# Reading a nanobody interface on a Streptomyces DUF2087 protein

A glutamate projects from a helix of the target, a DUF2087 domain-containing protein from Streptomyces, with nonpolar side chains nearby. The binder is a nanobody modelled against this surface. All structures here are predictions, and each effect on binding is inferred from a computed assessment of the interface, not measured.

Target sequence, possibly one domain of the protein: MNAGTHRSVRINHLLTEMRDAPVTTWTTGQVQRLYDTLGFGPQRSTARGDLKHLAARGRLIESGPADDRGYRLSQAGGR

Starting nanobody: EVQVVESGGGLVQPGGSLRLSCAASGFSFSLSRYRIGWYRQAPGNQHERVAIIYSSGLTLYPDSVKGRFTISRDNAKNTGYLQMNSLKSEDTAVYYCATREMNPFRPTPDYWGQGTQVTVSS

Folding the sequences together gives this model.
Amino acid sequence: MNAGTHRSVRINHLLTEMRDAPVTTWTTGQVQRLYDTLGFGPQRSTARGDLKHLAARGRLIESGPADDRGYRLSQAGGR
Amino acid sequence: EVQVVESGGGLVQPGGSLRLSCAASGFSFSLSRYRIGWYRQAPGNQHERVAIIYSSGLTLYPDSVKGRFTISRDNAKNTGYLQMNSLKSEDTAVYYCATREMNPFRPTPDYWGQGTQVTVSS
């Protein structure tokens, strides 16, 4: 599976799990462990890259200090 | 193709404890590739998610139960558990277990049990 296909699959799983989760805010470490569970690899940089990518596109809201960042699903806003 | 059965519900006083079980089975079934979730529903409310445990051992809890409820799993017995301590009247609900295969290539369905009643009353 090529890297572009793998990223789309990772992001779809992440957003689905965040939508279904009992928590609103996920840490990078929690996403890293989810990815490892799903076989997307154990690297923290993979989780961090996807989270920053999604936050930059408004799909997630980043909060907290640099050493304790949290991510939550953006609410559907007015357009 | 996956069957899920909850047990361990009952009537308990505030401050008490209960341990719920979630027995999963099916043809060539192995819980080790599944996440287990516990959910609850009180009359007139939507389902509330109360705990998830992933196959890696990652656990997630909402603030309403954090520190009081503990989800665990015994993959050799194809069984998940929810230990519920310091129970409050607002924990009264039907509790459901659901399992979902963690598949990296496609979405997978949840398999739900029929529920077990937990009543916290003085």

Numbering runs sequentially along each chain, with no antibody scheme. The glutamate is target Glu17, which meets the binder's Arg35, Tyr54 and Arg100. All substitutions are in the binder, and each variant is built on and compared with the current lead, the best design so far.

## Leu31→Ile + Leu60→Phe

Leu31 in CDR1 has no lasting target contact, while Leu60 in CDR2 rests on target Pro22, Val23, Trp26 and Gln30. What happens when they become isoleucine and phenylalanine?

Predicted affinity increases, and both substitutions enter the current lead. Ile31 stays off the target, and Phe60 covers the same patch as leucine. Its broader ring may fit this largely nonpolar surface better, though neither substitution is tested alone.

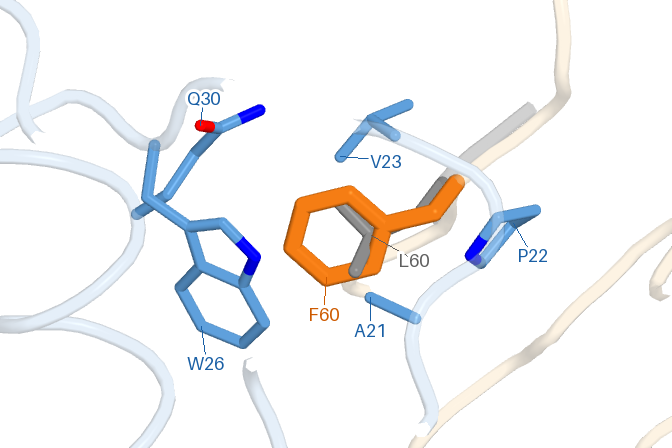
Leu60→Phe, with the old side chain gray, the new one orange, and target Ala21, Pro22, Val23, Trp26 and Gln30 blue. Only one of the repeated predictions is pictured each time, with dashes for its possible hydrogen bonds; the text goes by what most predictions agree on, which may be fewer bonds.

## Ile52→Met + Ser55→Lys

In CDR2, Ile52 lies against target Pro22, and Ser55 grazes target Thr37. How do the longer methionine and lysine fare?

The variant ranks worse and is dropped. Met52 still meets Pro22 and Lys55 settles against Thr37, so the contacts do not explain the result.

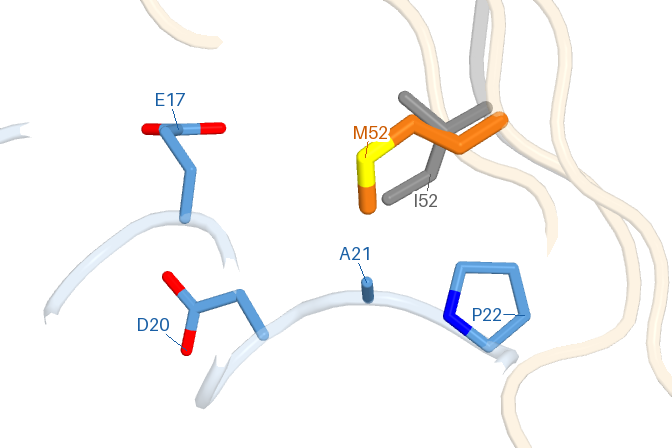
Ile52→Met beside target Glu17, Asp20, Ala21 and Pro22.

## Tyr54→Leu

Tyr54 in CDR2 hydrogen-bonds to target Glu17 and lies against both it and target Leu34. What does leucine do here?

Computed binding goes down sharply, so tyrosine stays. Leu54 only brushes Leu34, and binder Phe60 loses target Val23. The missing hydroxyl and shorter reach probably both matter, since leucine no longer engages Glu17.

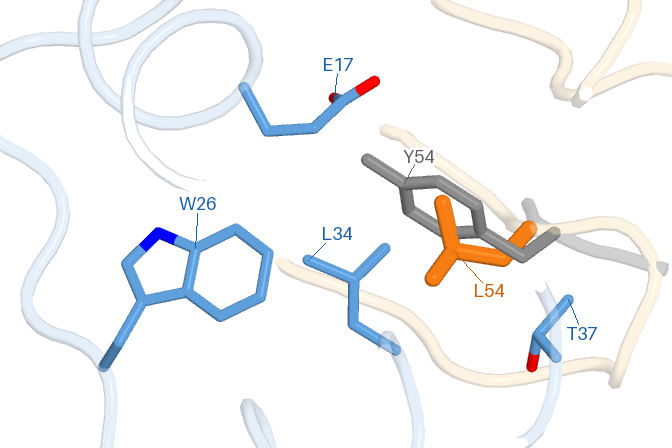
Tyr54→Leu with target Glu17, Trp26, Leu34 and Thr37.

## Leu58→Asp

In the current lead, Leu58 of CDR2 lies along target Gln30, Arg33 and Leu34. What follows from putting aspartate beside that arginine?

The result is a predicted loss, and leucine is kept. Asp58 forms a salt bridge with Arg33 but gives up Gln30 and Leu34, while binder Ser56 loses its hydrogen bond to target Thr37. The charge pair apparently cannot repay those losses.

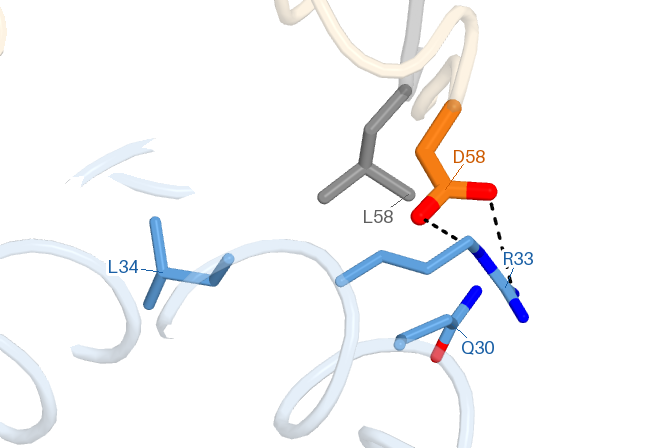
Leu58→Asp alongside target Gln30, Arg33 and Leu34.

## Phe60→Gln

Phe60 covers target Pro22, Val23, Trp26 and Gln30. How does polar glutamine compare?

Predicted affinity decreases greatly, and the current lead stands. Gln60 leaves the patch and makes only a glancing contact with target Gly39. An amide is likely a poor replacement for a ring that shields nonpolar surface from water.

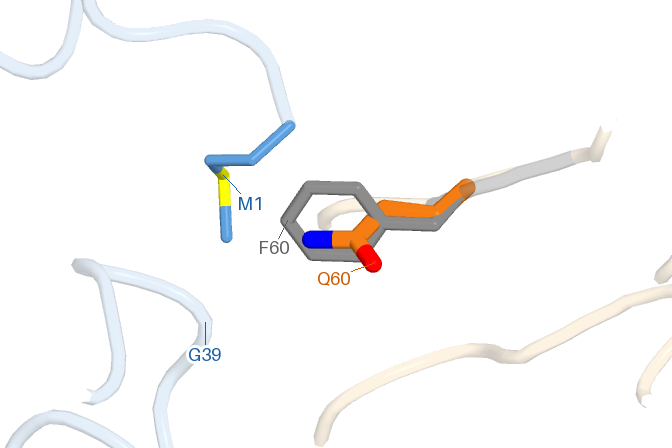
Phe60→Gln near target Met1 and Gly39, with the old binder laid onto the new pose.

## Tyr54→Arg + Pro104→Gly

Tyr54 engages target Glu17 and Leu34, while Pro104 in CDR3 skims target Val9, His13, Leu38 and Phe40. What if they become arginine and glycine?

This variant ranks far worse and is discarded. It has no reliable predicted placement, so new contacts cannot be read. Losing the tyrosine, loosening CDR3 with glycine, or both could be responsible.

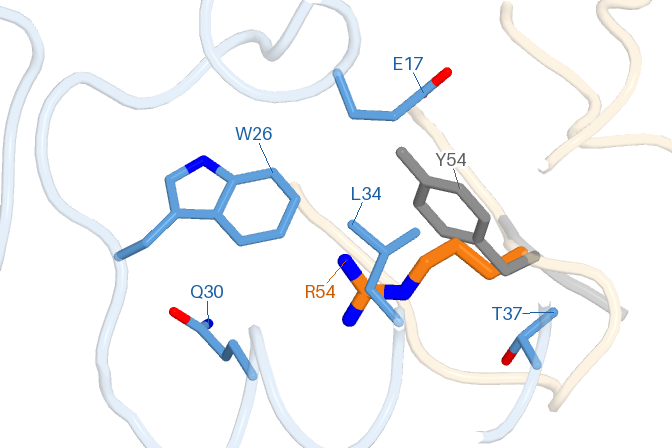
Tyr54→Arg laid onto the earlier pose, with target Glu17, Trp26, Gln30, Leu34 and Thr37.

## Phe60→Leu + Phe105→Tyr

Phe60 occupies the patch around target Trp26, and Phe105 in CDR3 lightly touches target Val9 and His13. What comes of restoring leucine at 60 and adding a hydroxyl at 105?

Computed binding goes down, and both phenylalanines stay. Leu60 keeps the same partners and Tyr105 rests on Val9, but binder Asn103 loses its backbone hydrogen bond to His13. Either that bond or the smaller side chain at 60 may account for the drop.

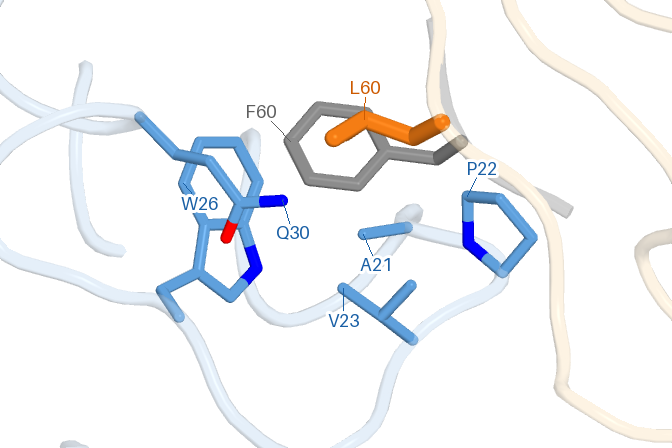
Phe60→Leu against target Pro22, Val23, Trp26 and Gln30.

## Tyr54→Arg + Phe60→Tyr

Tyr54 bonds to target Glu17, and Phe60 sits by target Pro22 and Trp26. How does the design respond to arginine at 54 and tyrosine at 60?

A large predicted loss rules the pair out, and the docking becomes uncertain. Both variants carrying Arg54 behave this way, suggesting that an opposite charge near Glu17 cannot replace the tyrosine. The separate effect of Tyr60 is unknown.

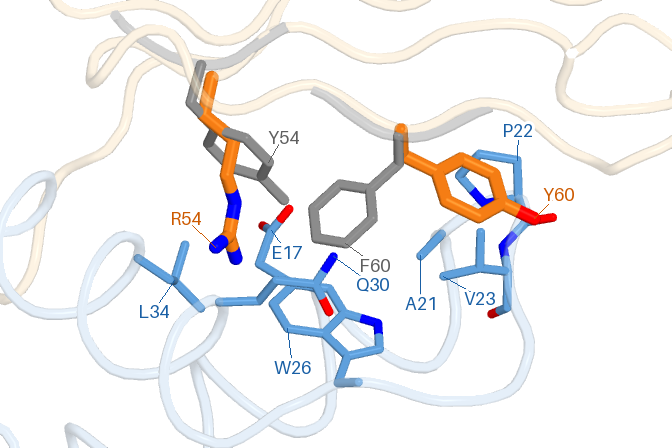
Tyr54→Arg + Phe60→Tyr laid onto the earlier pose, with target Glu17, Pro22, Trp26 and Leu34.

## Phe60→Glu + Phe105→Gly

With Phe60 on the patch around target Trp26 and Phe105 grazing target Val9 and His13, what do glutamate and glycine change?

Predicted affinity decreases steeply, and neither is kept. The binder shifts, neither new residue holds a target contact, and binder Arg49 and Ile52 let go of target Pro22. The cost of burying a charge on nonpolar surface is a plausible cause.

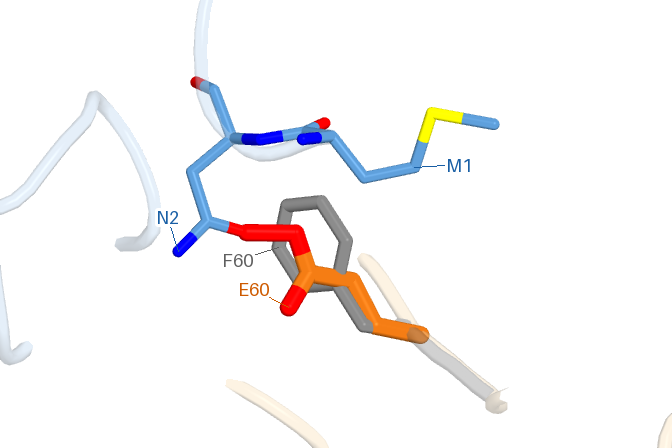
Phe60→Glu near target Met1 and Asn2, with the old binder laid onto the new pose.

## Phe60→Leu + Phe105→Ser

Phe60 again starts beside target Trp26, and Phe105 at the fringe of target Val9 and His13. What about leucine paired with a small serine?

The pair ranks worse, leaving the current lead unchanged. Both positions keep their partners, so the contacts offer no clear cause, although the result fits a preference for phenylalanine at 60.

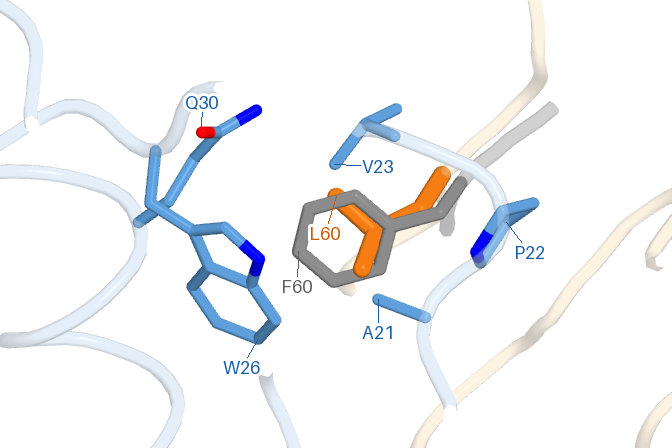
Phe60→Leu with target Ala21, Pro22, Val23, Trp26 and Gln30.

## Arg35→His

Arg35 in CDR1 forms a salt bridge with target Glu17. What is the effect of histidine?

Computed binding goes down a long way, so arginine remains. No dependable pose emerges. Histidine is shorter and mostly uncharged at neutral pH, so it probably cannot sustain the bridge.

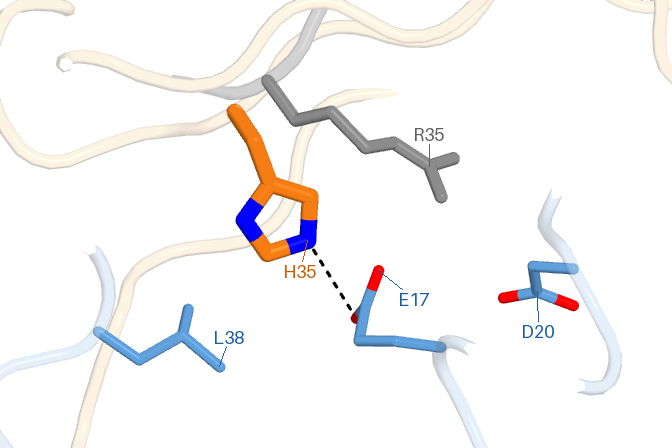
Arg35→His with target Glu17, Asp20 and Leu38.

## Ser55→Pro + Leu58→Tyr

Ser55 just reaches target Thr37, and Leu58 contacts target Gln30, Arg33 and Leu34. How does CDR2 take to proline and tyrosine?

The predicted loss is large, and both are dropped. The binder's placement is unresolved. Proline may distort the loop, or tyrosine may crowd the target helix, but the two effects cannot be separated.

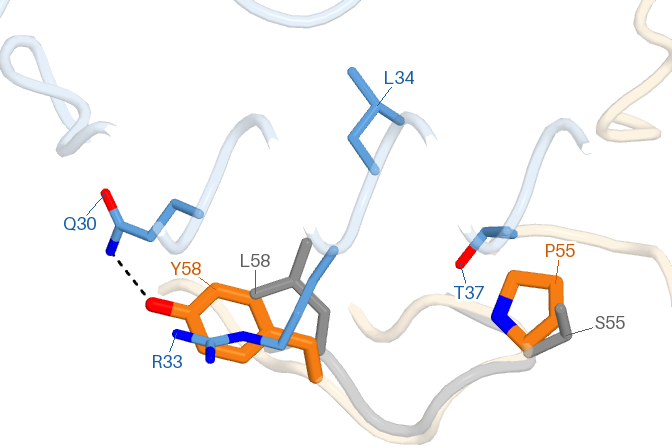
Ser55→Pro + Leu58→Tyr beside target Gln30, Arg33, Leu34 and Thr37.

## Met102→Phe

In the current lead, Met102 of CDR3 leans on target Leu38. What happens with a rigid phenylalanine ring in its place?

Computed binding goes up, and Phe102 joins the current lead. The ring contacts target His13 and Phe40 as well as Leu38. Binder Tyr34 also comes to rest on target Glu17 and Leu38, hydrogen-bonding to the glutamate. This lone substitution seems to help both by filling space and by bringing another residue into contact.

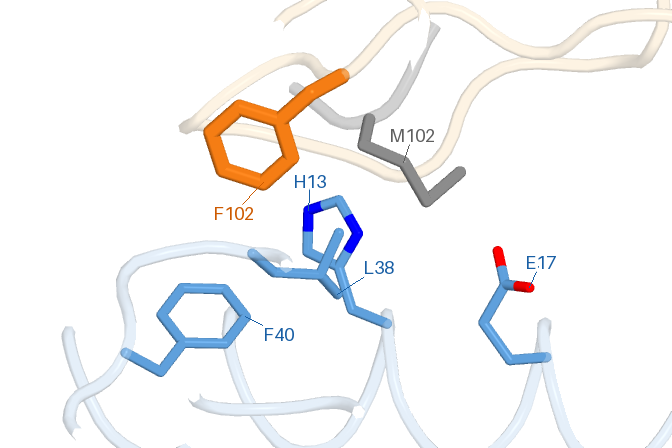
Met102→Phe among target His13, Glu17, Leu38 and Phe40.

## Phe60→Leu + Phe105→Tyr, with Phe102 present

Phe60 still covers target Pro22, Val23, Trp26 and Gln30, while Phe105 now brushes only target Val9. How do leucine and tyrosine fare in this setting?

They rank far worse and are set aside. Leu60 loses Gln30, Tyr105 meets target Met1, and binder Tyr34 loses its new contacts. That last change may explain why the pair costs more than before.

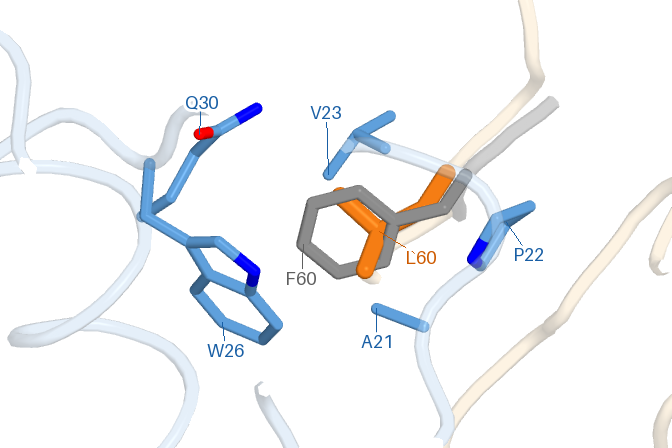
Phe60→Leu near target Pro22, Val23, Trp26 and Gln30.

## Ser56→Arg + Asn103→Asp

Ser56 in CDR2 hydrogen-bonds to target Thr37, and Asn103 in CDR3 has a backbone hydrogen bond to target His13. What do the charged arginine and aspartate bring?

They bring a predicted gain, and both are carried forward. Arg56 gives up the hydrogen bond but stays against Thr37 and reaches target Asp36 to form a salt bridge. Asp103 keeps the backbone bond. The new bridge is the likelier cause, though it is not isolated.

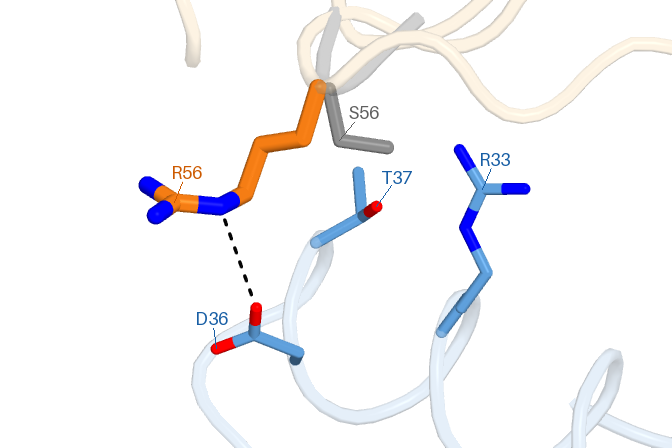
Ser56→Arg with target Arg33, Asp36 and Thr37.

## Arg35→Tyr + Leu58→Arg

Arg35 pairs with target Glu17, and Leu58 rests on target Gln30, Arg33 and Leu34. What results from tyrosine at 35 and arginine at 58?

Predicted affinity decreases sharply, so the current lead is retained. The modelled complex is too uncertain to read. Tyrosine lacks the charge for a salt bridge and Arg58 may be repelled by target Arg33, so either could contribute.

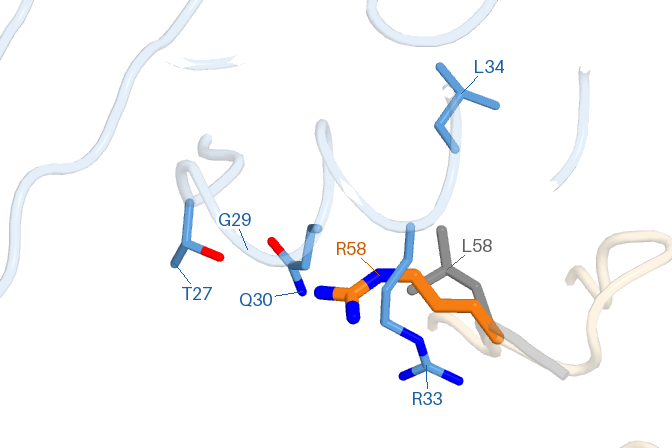
Leu58→Arg laid onto the earlier pose, with target Gln30, Arg33 and Leu34.

## What does this target want from a binder?

The best design carries Leu31→Ile + Ser56→Arg + Leu60→Phe + Met102→Phe + Asn103→Asp. It ranks far better than the start, and its interface is predicted with confidence.

Final nanobody: EVQVVESGGGLVQPGGSLRLSCAASGFSFSISRYRIGWYRQAPGNQHERVAIIYSRGLTFYPDSVKGRFTISRDNAKNTGYLQMNSLKSEDTAVYYCATREFDPFRPTPDYWGQGTQVTVSS

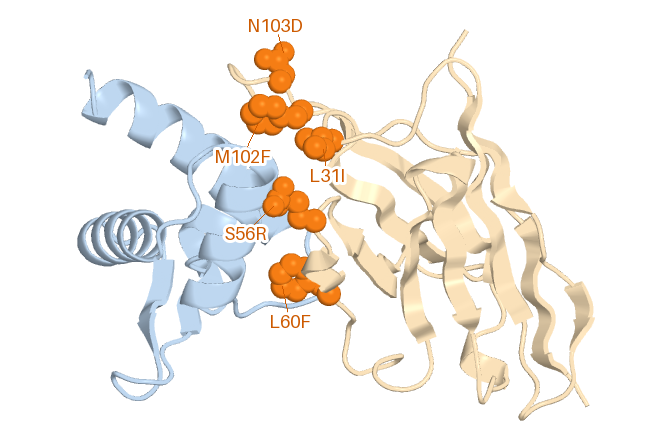
The final complex, with the target pale blue, the binder pale orange, and side chains that differ from the start as orange spheres.

The predictions favor surrounding target Glu17 with positive charge and hydrogen-bond donors: arginine at binder position 35 and tyrosine at 54, accompanied by Tyr34 and Arg100, which are never varied. Nearby, they favor nonpolar side chains: phenylalanine at 60 on target Pro22, Val23 and Trp26, leucine at 58 along the helix, and phenylalanine at 102 against target His13, Leu38 and Phe40. Arginine at 56, reaching target Asp36, appears useful as well.

They disfavor histidine at 35, leucine at 54, glutamine or glutamate at 60, and trading the nonpolar contacts of Leu58 for a salt bridge. On this modelled surface, a new charge pair seems most promising where the existing packing survives.